The target is HsaB, the reductase subunit of a bacterial flavin-dependent monooxygenase: MTVVTTVTDAGEPVGLTANSFSSVSLEPPLVLFCLDRSSHNLDAFRASGRFAVNVLGDEQRDLSVRFSTTIGDRWDGVAWERWETGAPVLDGCLATLDCETEAVHDGGDHVILVGRVKRLASTADGKPLLYFRGNYATVED

The starting binder is a nanobody, numbered sequentially along its chain: QLQLVESGGGLVQAGGSMRLSCAASRNFDNFEMGWHRQAPGKQRELVAKIFEEFTEYADSVKGRFTISRDNTKNTVYLQMNSLKVEDTAVYYCAAREVFSGRYYWGQGTQVTVSS

Structure prediction before any mutation:
Amino acid sequence: MTVVTTVTDAGEPVGLTANSFSSVSLEPPLVLFCLDRSSHNLDAFRASGRFAVNVLGDEQRDLSVRFSTTIGDRWDGVAWERWETGAPVLDGCLATLDCETEAVHDGGDHVILVGRVKRLASTADGKPLLYFRGNYATVED
Amino acid sequence: QLQLVESGGGLVQAGGSMRLSCAASRNFDNFEMGWHRQAPGKQRELVAKIFEEFTEYADSVKGRFTISRDNTKNTVYLQMNSLKVEDTAVYYCAAREVFSGRYYWGQGTQVTVSS
């Protein structure tokens, strides 16, 4: 599970939980995620030219739930910082990829956002937060 | 692929109460569930929504309406108290799939509040 993040022209943080993350290329380093055209975050992601992919660890279910809903202030009490692009980088994630938007493609009822990785950080340890058949899960040792 | 069926609407006097139900065709644990309404000649507006422990209400209904859900029955409720004539509208159940943002809508149920 990931939380994909960006920033509006006004400097407001934007984030949503996504399960459509993939590597695309090693050289240049490219990744993608897919966003439903009905998402109210679409304009922010399209216009900003940047996004971060925050890969969640198995202890971060609450963060995944928080960024899954439109209810309330999702950013209240959330620890984050800016890297090179200015997209929000969430604290304590298994990995984070700070990206400049390389391309936006049509994908039917979704758009495909391709990002060029500018900075990457990951932890040596930890297990990913998984989502399988409607349920949160983790990897067994 | 989610179907929503509202029930419980009808005629009620001002100051009265009414409970709406929305039956989902399957489990909605990964859906943000809600109620919207549309009065004649007006745009559809949010009334209330719920996801896990999170709830939100339109200012016009705070303190009078309560959204709740029973996941074992795949049902969402709207308890409407202290009803006003301006609450007259068609009430729609909505479900937003949290990862895609895709919306599913019921057919609506009429609520008419008479003075």

All structures and changes in binding described here are computed, not measured.

Does swapping F to S at position 54, a CDR2 residue resting on target I71, cost the binder affinity? No, predicted affinity is preserved, and the starting design remains the reference, the best design so far. Serine only grazes I71, but new hydrogen bonds elsewhere may compensate.

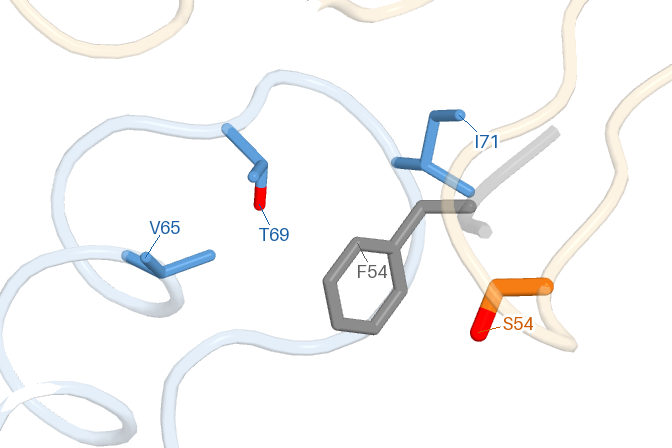
F to S at position 54, with the old side chain gray, the new one orange and target V65, T69 and I71 blue. These views use one predicted model apiece and draw its polar contacts as dashes; a bond that most other predictions lack is treated as absent in the text.

What happens to affinity with F to Y at position 54, beside target I71, and R to Y at position 96, where arginine touches target T70 and hydrogen-bonds to the S68 backbone? No discernible effect is predicted. Binder Y54 adds contact with target V65, while Y96 keeps T70 but loses the bond, so a gain and a loss may cancel.

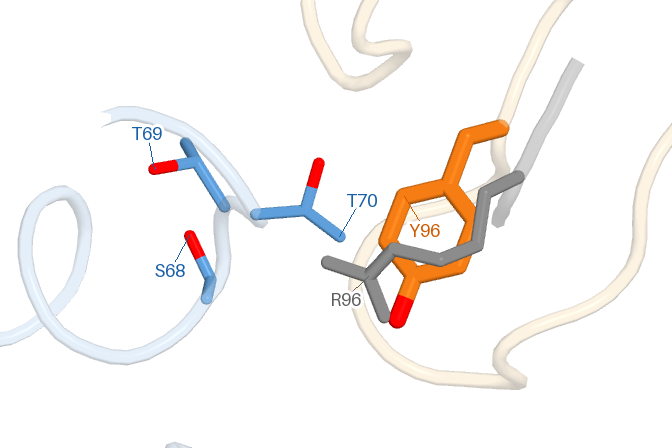
R to Y at position 96, with target S68, T69 and T70.

Binder I50 grazes target I71, and R102 grazes target D36, S38 and D109. Is I to L at position 50 with R to Y at position 102 an improvement or a regression? Neither; modelled binding is on par. The pose shifts, L50 stays marginal and Y102 finds no steady partner, suggesting that neither position contributes much here.

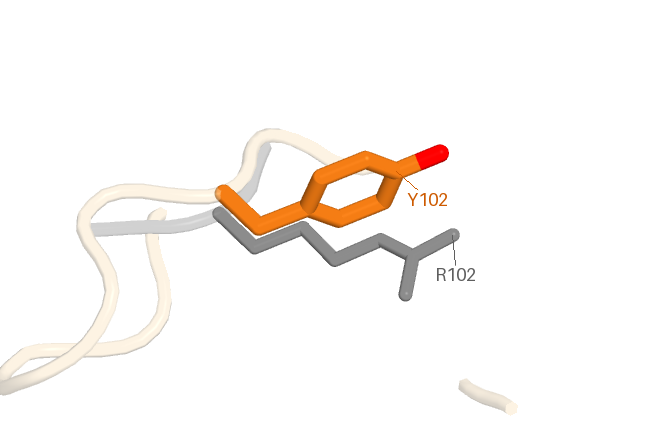
R to Y at position 102, with the old binder overlaid on the new pose and no target residue near enough to draw.

True or false: with I to F at position 50 and T to V at position 55, both just brushing target I71, the variant binds less well than the reference? False; it is predicted to bind just as well. Both new side chains remain at the fringe of I71, probably too peripheral to matter.

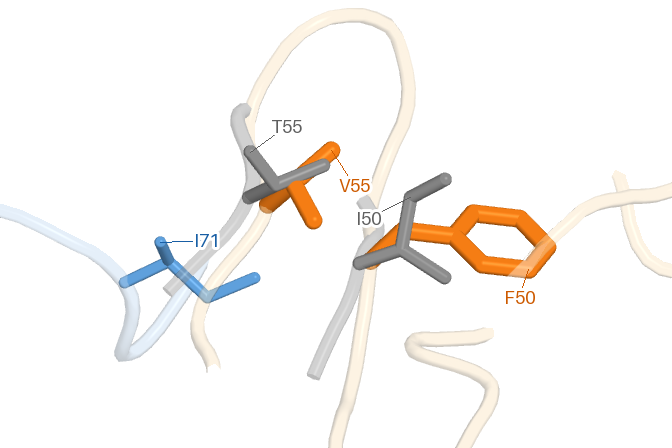
I to F at position 50 and T to V at position 55, with target I71.

In CDR1, N30 lies against target Y131 and hydrogen-bonds to it and to the G134 backbone. Does N to D at position 30 lose affinity? No, computed affinity holds. Aspartate keeps only the Y131 bond, so the other contacts appear dispensable.

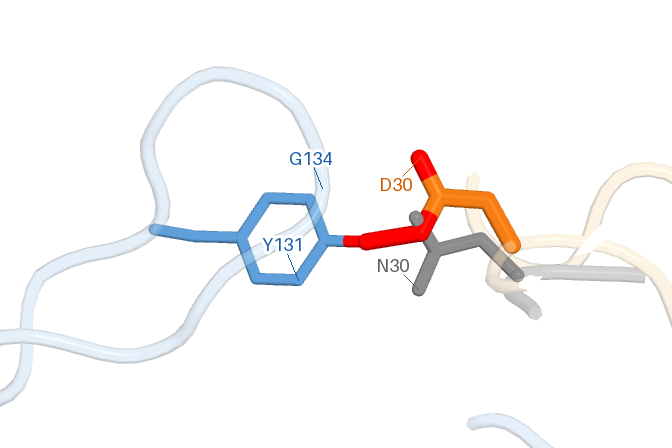
N to D at position 30, with target Y131 and G134.

Binder E32 hydrogen-bonds to target T69 and T70 and touches I71, while binder F51 covers target V65, S68 and T69. How do E to D at position 32 and F to Y at position 51 affect affinity? Predicted affinity falls sharply. No reliable pose emerges, so contacts cannot explain the drop. The shorter aspartate may fail to reach the threonines, but this variant isolates neither swap.

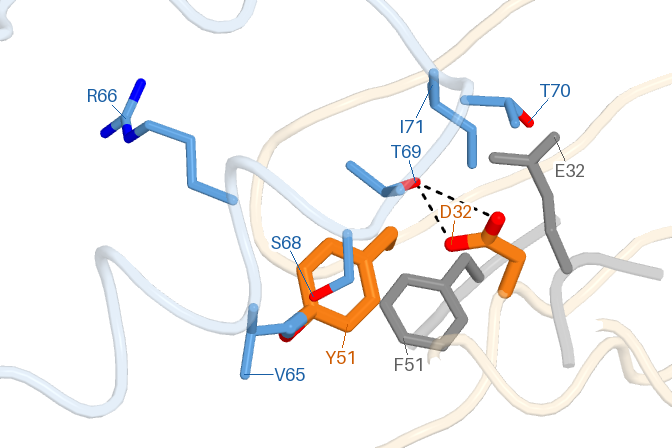
E to D at position 32 and F to Y at position 51, with target V65, S68, T69, T70 and I71.

Is F to Y at position 54, on target I71, an improvement or a regression when joined by E to D at position 97, which has no steady target contact? It is a predicted improvement, and both swaps enter the reference. Y54 spreads across target V65, T69 and I71, while D97 still lacks a partner. The broader contact may help, but Y54 also appears in an earlier neutral variant and cannot take sole credit.

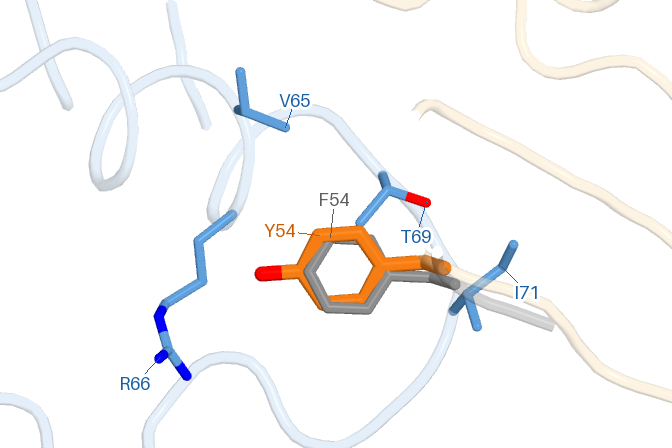
F to Y at position 54, with target V65, R66, T69 and I71.

True or false: F to Y at position 51 alone, where the ring now meets target V65 and T69, weakens binding? False; modelled binding improves, and this variant becomes the reference. Tyrosine keeps the same partners, so local contacts do not explain the gain, although binder D29 and R102 pick up contacts with target G134 and D109, respectively. The result points to D32 as the likelier cause of the earlier collapse.

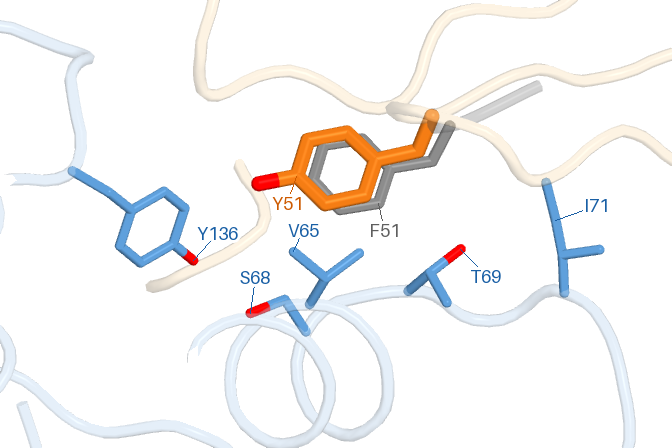
F to Y at position 51, with target V65, S68, T69, I71 and Y136.

Binder K49 hydrogen-bonds to target T70 and touches I71, while binder G101 skims target S38. Is affinity lost with K to D at position 49 and G to S at position 101? No, it is predicted to hold, and the reference stays. D49 keeps only I71 and S101 still skims S38, suggesting that the lysine's bond is not essential.

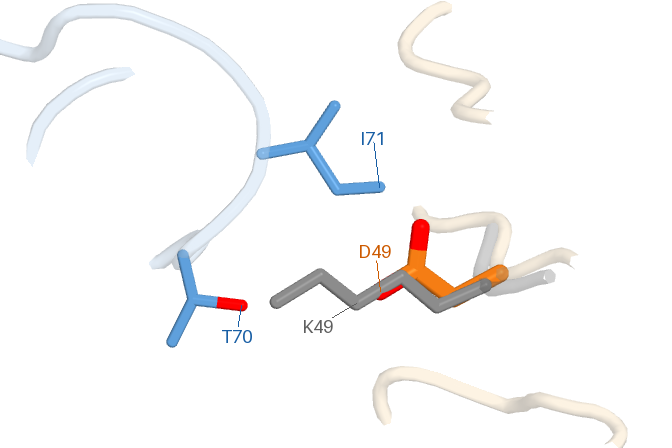
K to D at position 49, with target T70 and I71.

What is the effect of V to M at position 98, which rests on target S68, together with G to T at position 101, at the edge of target S38? Computed affinity decreases greatly. M98 adds contact with target Y131 and T101 hydrogen-bonds to S38, but contacts with target G134, T69 and D36 are lost elsewhere. The extra bulk in CDR3 may unsettle the wider fit, through either swap or both.

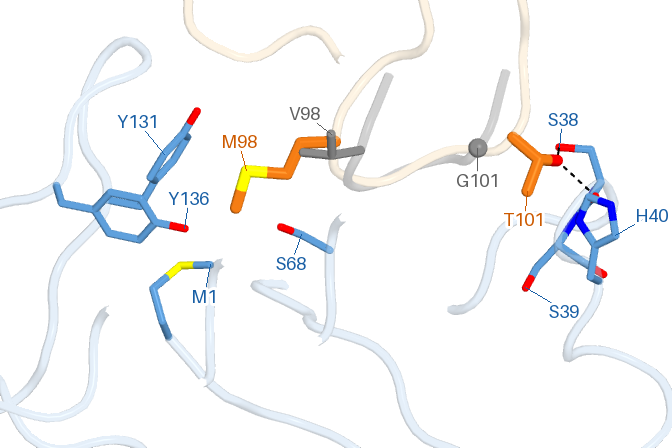
V to M at position 98 and G to T at position 101, with target residues including S38, S68 and Y131.

Binder K49 contacts target T70 and I71, and R102 now forms salt bridges with target D36 and D109. Is K to S at position 49 with R to E at position 102 an improvement or a regression? It is a regression in predicted binding. S49 only brushes I71, and E102 has no stable contact. Since losing the lysine is tolerated earlier, the likelier cause is a negative charge facing two target aspartates.

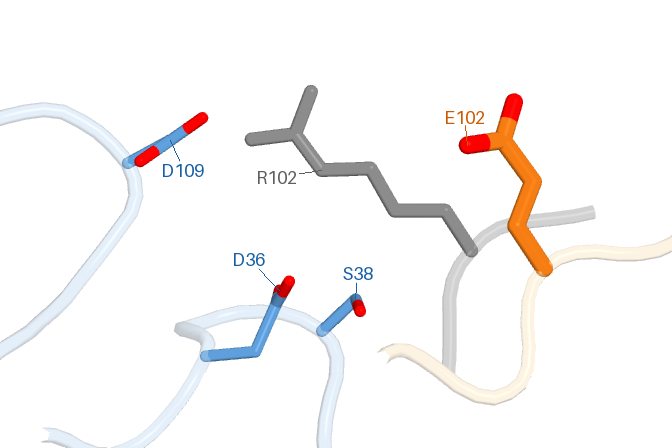
R to E at position 102, with target D36, S38 and D109.

Binder E53 sits near the like-charged target D62, and Y54 spans target V65, T69 and I71. True or false: E to L at position 53 with Y to I at position 54 weakens binding? True, the variant is expected to bind less well. L53 has no steady partner and I54 retains only I71. The lost contacts may outweigh any relief of repulsion, though the two effects cannot be separated.

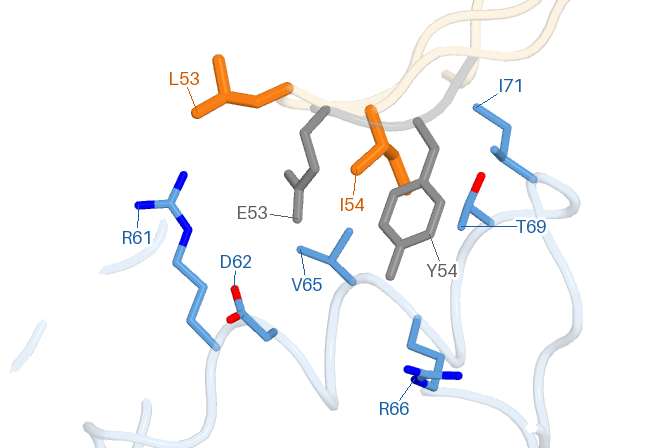
E to L at position 53 and Y to I at position 54, with target R61, D62, V65, T69 and I71.

Binder R96 bonds to the target's S68 backbone and touches T70, but lies near the positive target R74. Does R to E at position 96 lose affinity? Yes, predicted affinity is lost. Glutamate removes the like-charge pairing, but cannot donate the hydrogen bond and scarcely reaches T70. The earlier neutral variant with Y96 also lacks the bond yet keeps T70, so that packing may matter more.

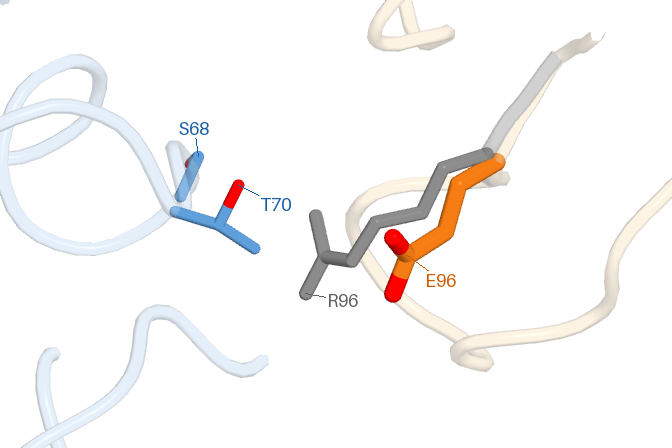
R to E at position 96, with target S68 and T70.

How does affinity respond to D to N at position 29, which touches target G134, plus Y to L at position 54, which covers target V65, T69 and I71? Modelled affinity increases, making this the new reference. N29 adds hydrogen bonds to the target's G134 backbone and N135, while L54 keeps only I71. An amide can donate hydrogen bonds where aspartate cannot, a plausible source of the gain, although neither swap is tested alone.

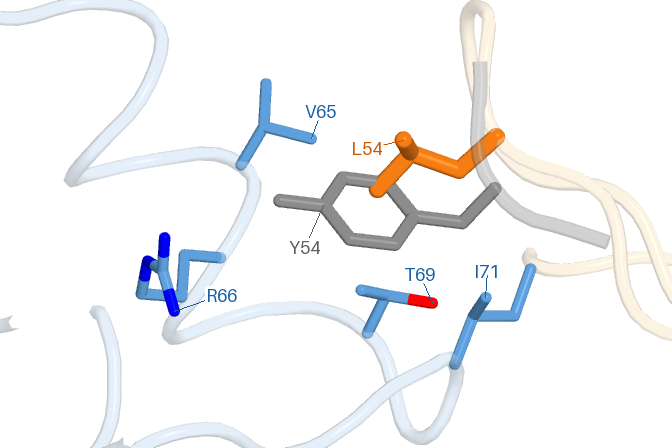
Y to L at position 54, with target V65, R66, T69 and I71.

True or false: with Y to F at position 51, where tyrosine now meets target V65, S68 and T69, the variant no longer matches the reference? True, it is predicted to bind less well, so Y51 stays. Phenylalanine loses S68, and binder F99 loses target N19. The hydroxyl may help seat the ring, consistent with the gain from the opposite swap.

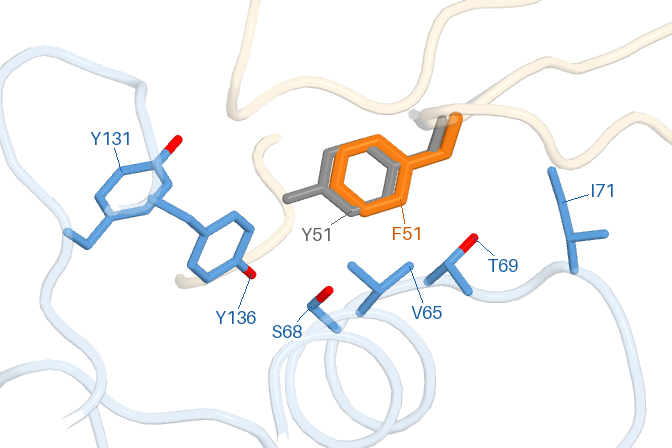
Y to F at position 51, with target residues including V65, S68 and T69.

The best design carries N29, Y51, L54 and D97, has a confidently modelled interface and is predicted to bind far better than the start: QLQLVESGGGLVQAGGSMRLSCAASRNFNNFEMGWHRQAPGKQRELVAKIYEELTEYADSVKGRFTISRDNTKNTVYLQMNSLKVEDTAVYYCAARDVFSGRYYWGQGTQVTVSS

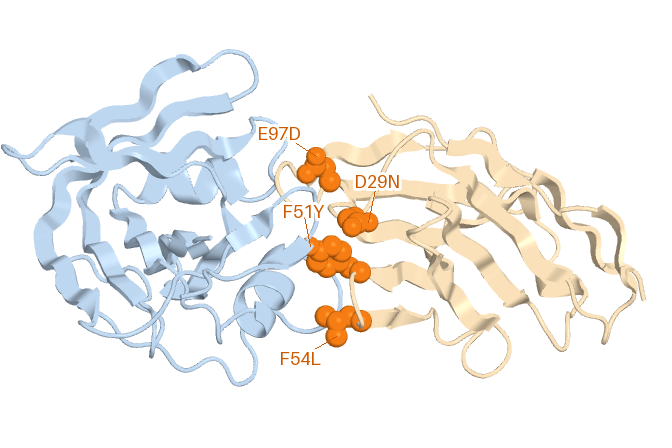
The final complex, with the target pale blue, the binder pale orange and side chains that differ from the start as orange spheres.

The predictions favor a binder that grips the target's stretch from V65 to I71. The clearest preferences are tyrosine over phenylalanine at binder position 51 and a side chain at 96, such as arginine, that lies against target T70. Glutamate at 32 appears to supply the reach needed to bond to target T69 and T70. Position 54 is more permissive, with leucine against target I71 in the best design.

Around this core, paired swaps suggest an amide at binder position 29 for target G134 and N135, and a positive charge at 102 for target D36 and D109. In the final model, binder E52 and E53 also pair with target R61, and binder F99 rests on target M1, N19 and Y131. The predictions argue against glutamate at 96 and, less directly, against shortening E32, reversing the charge at 102, combining L53 with I54, or enlarging 98 and 101 together.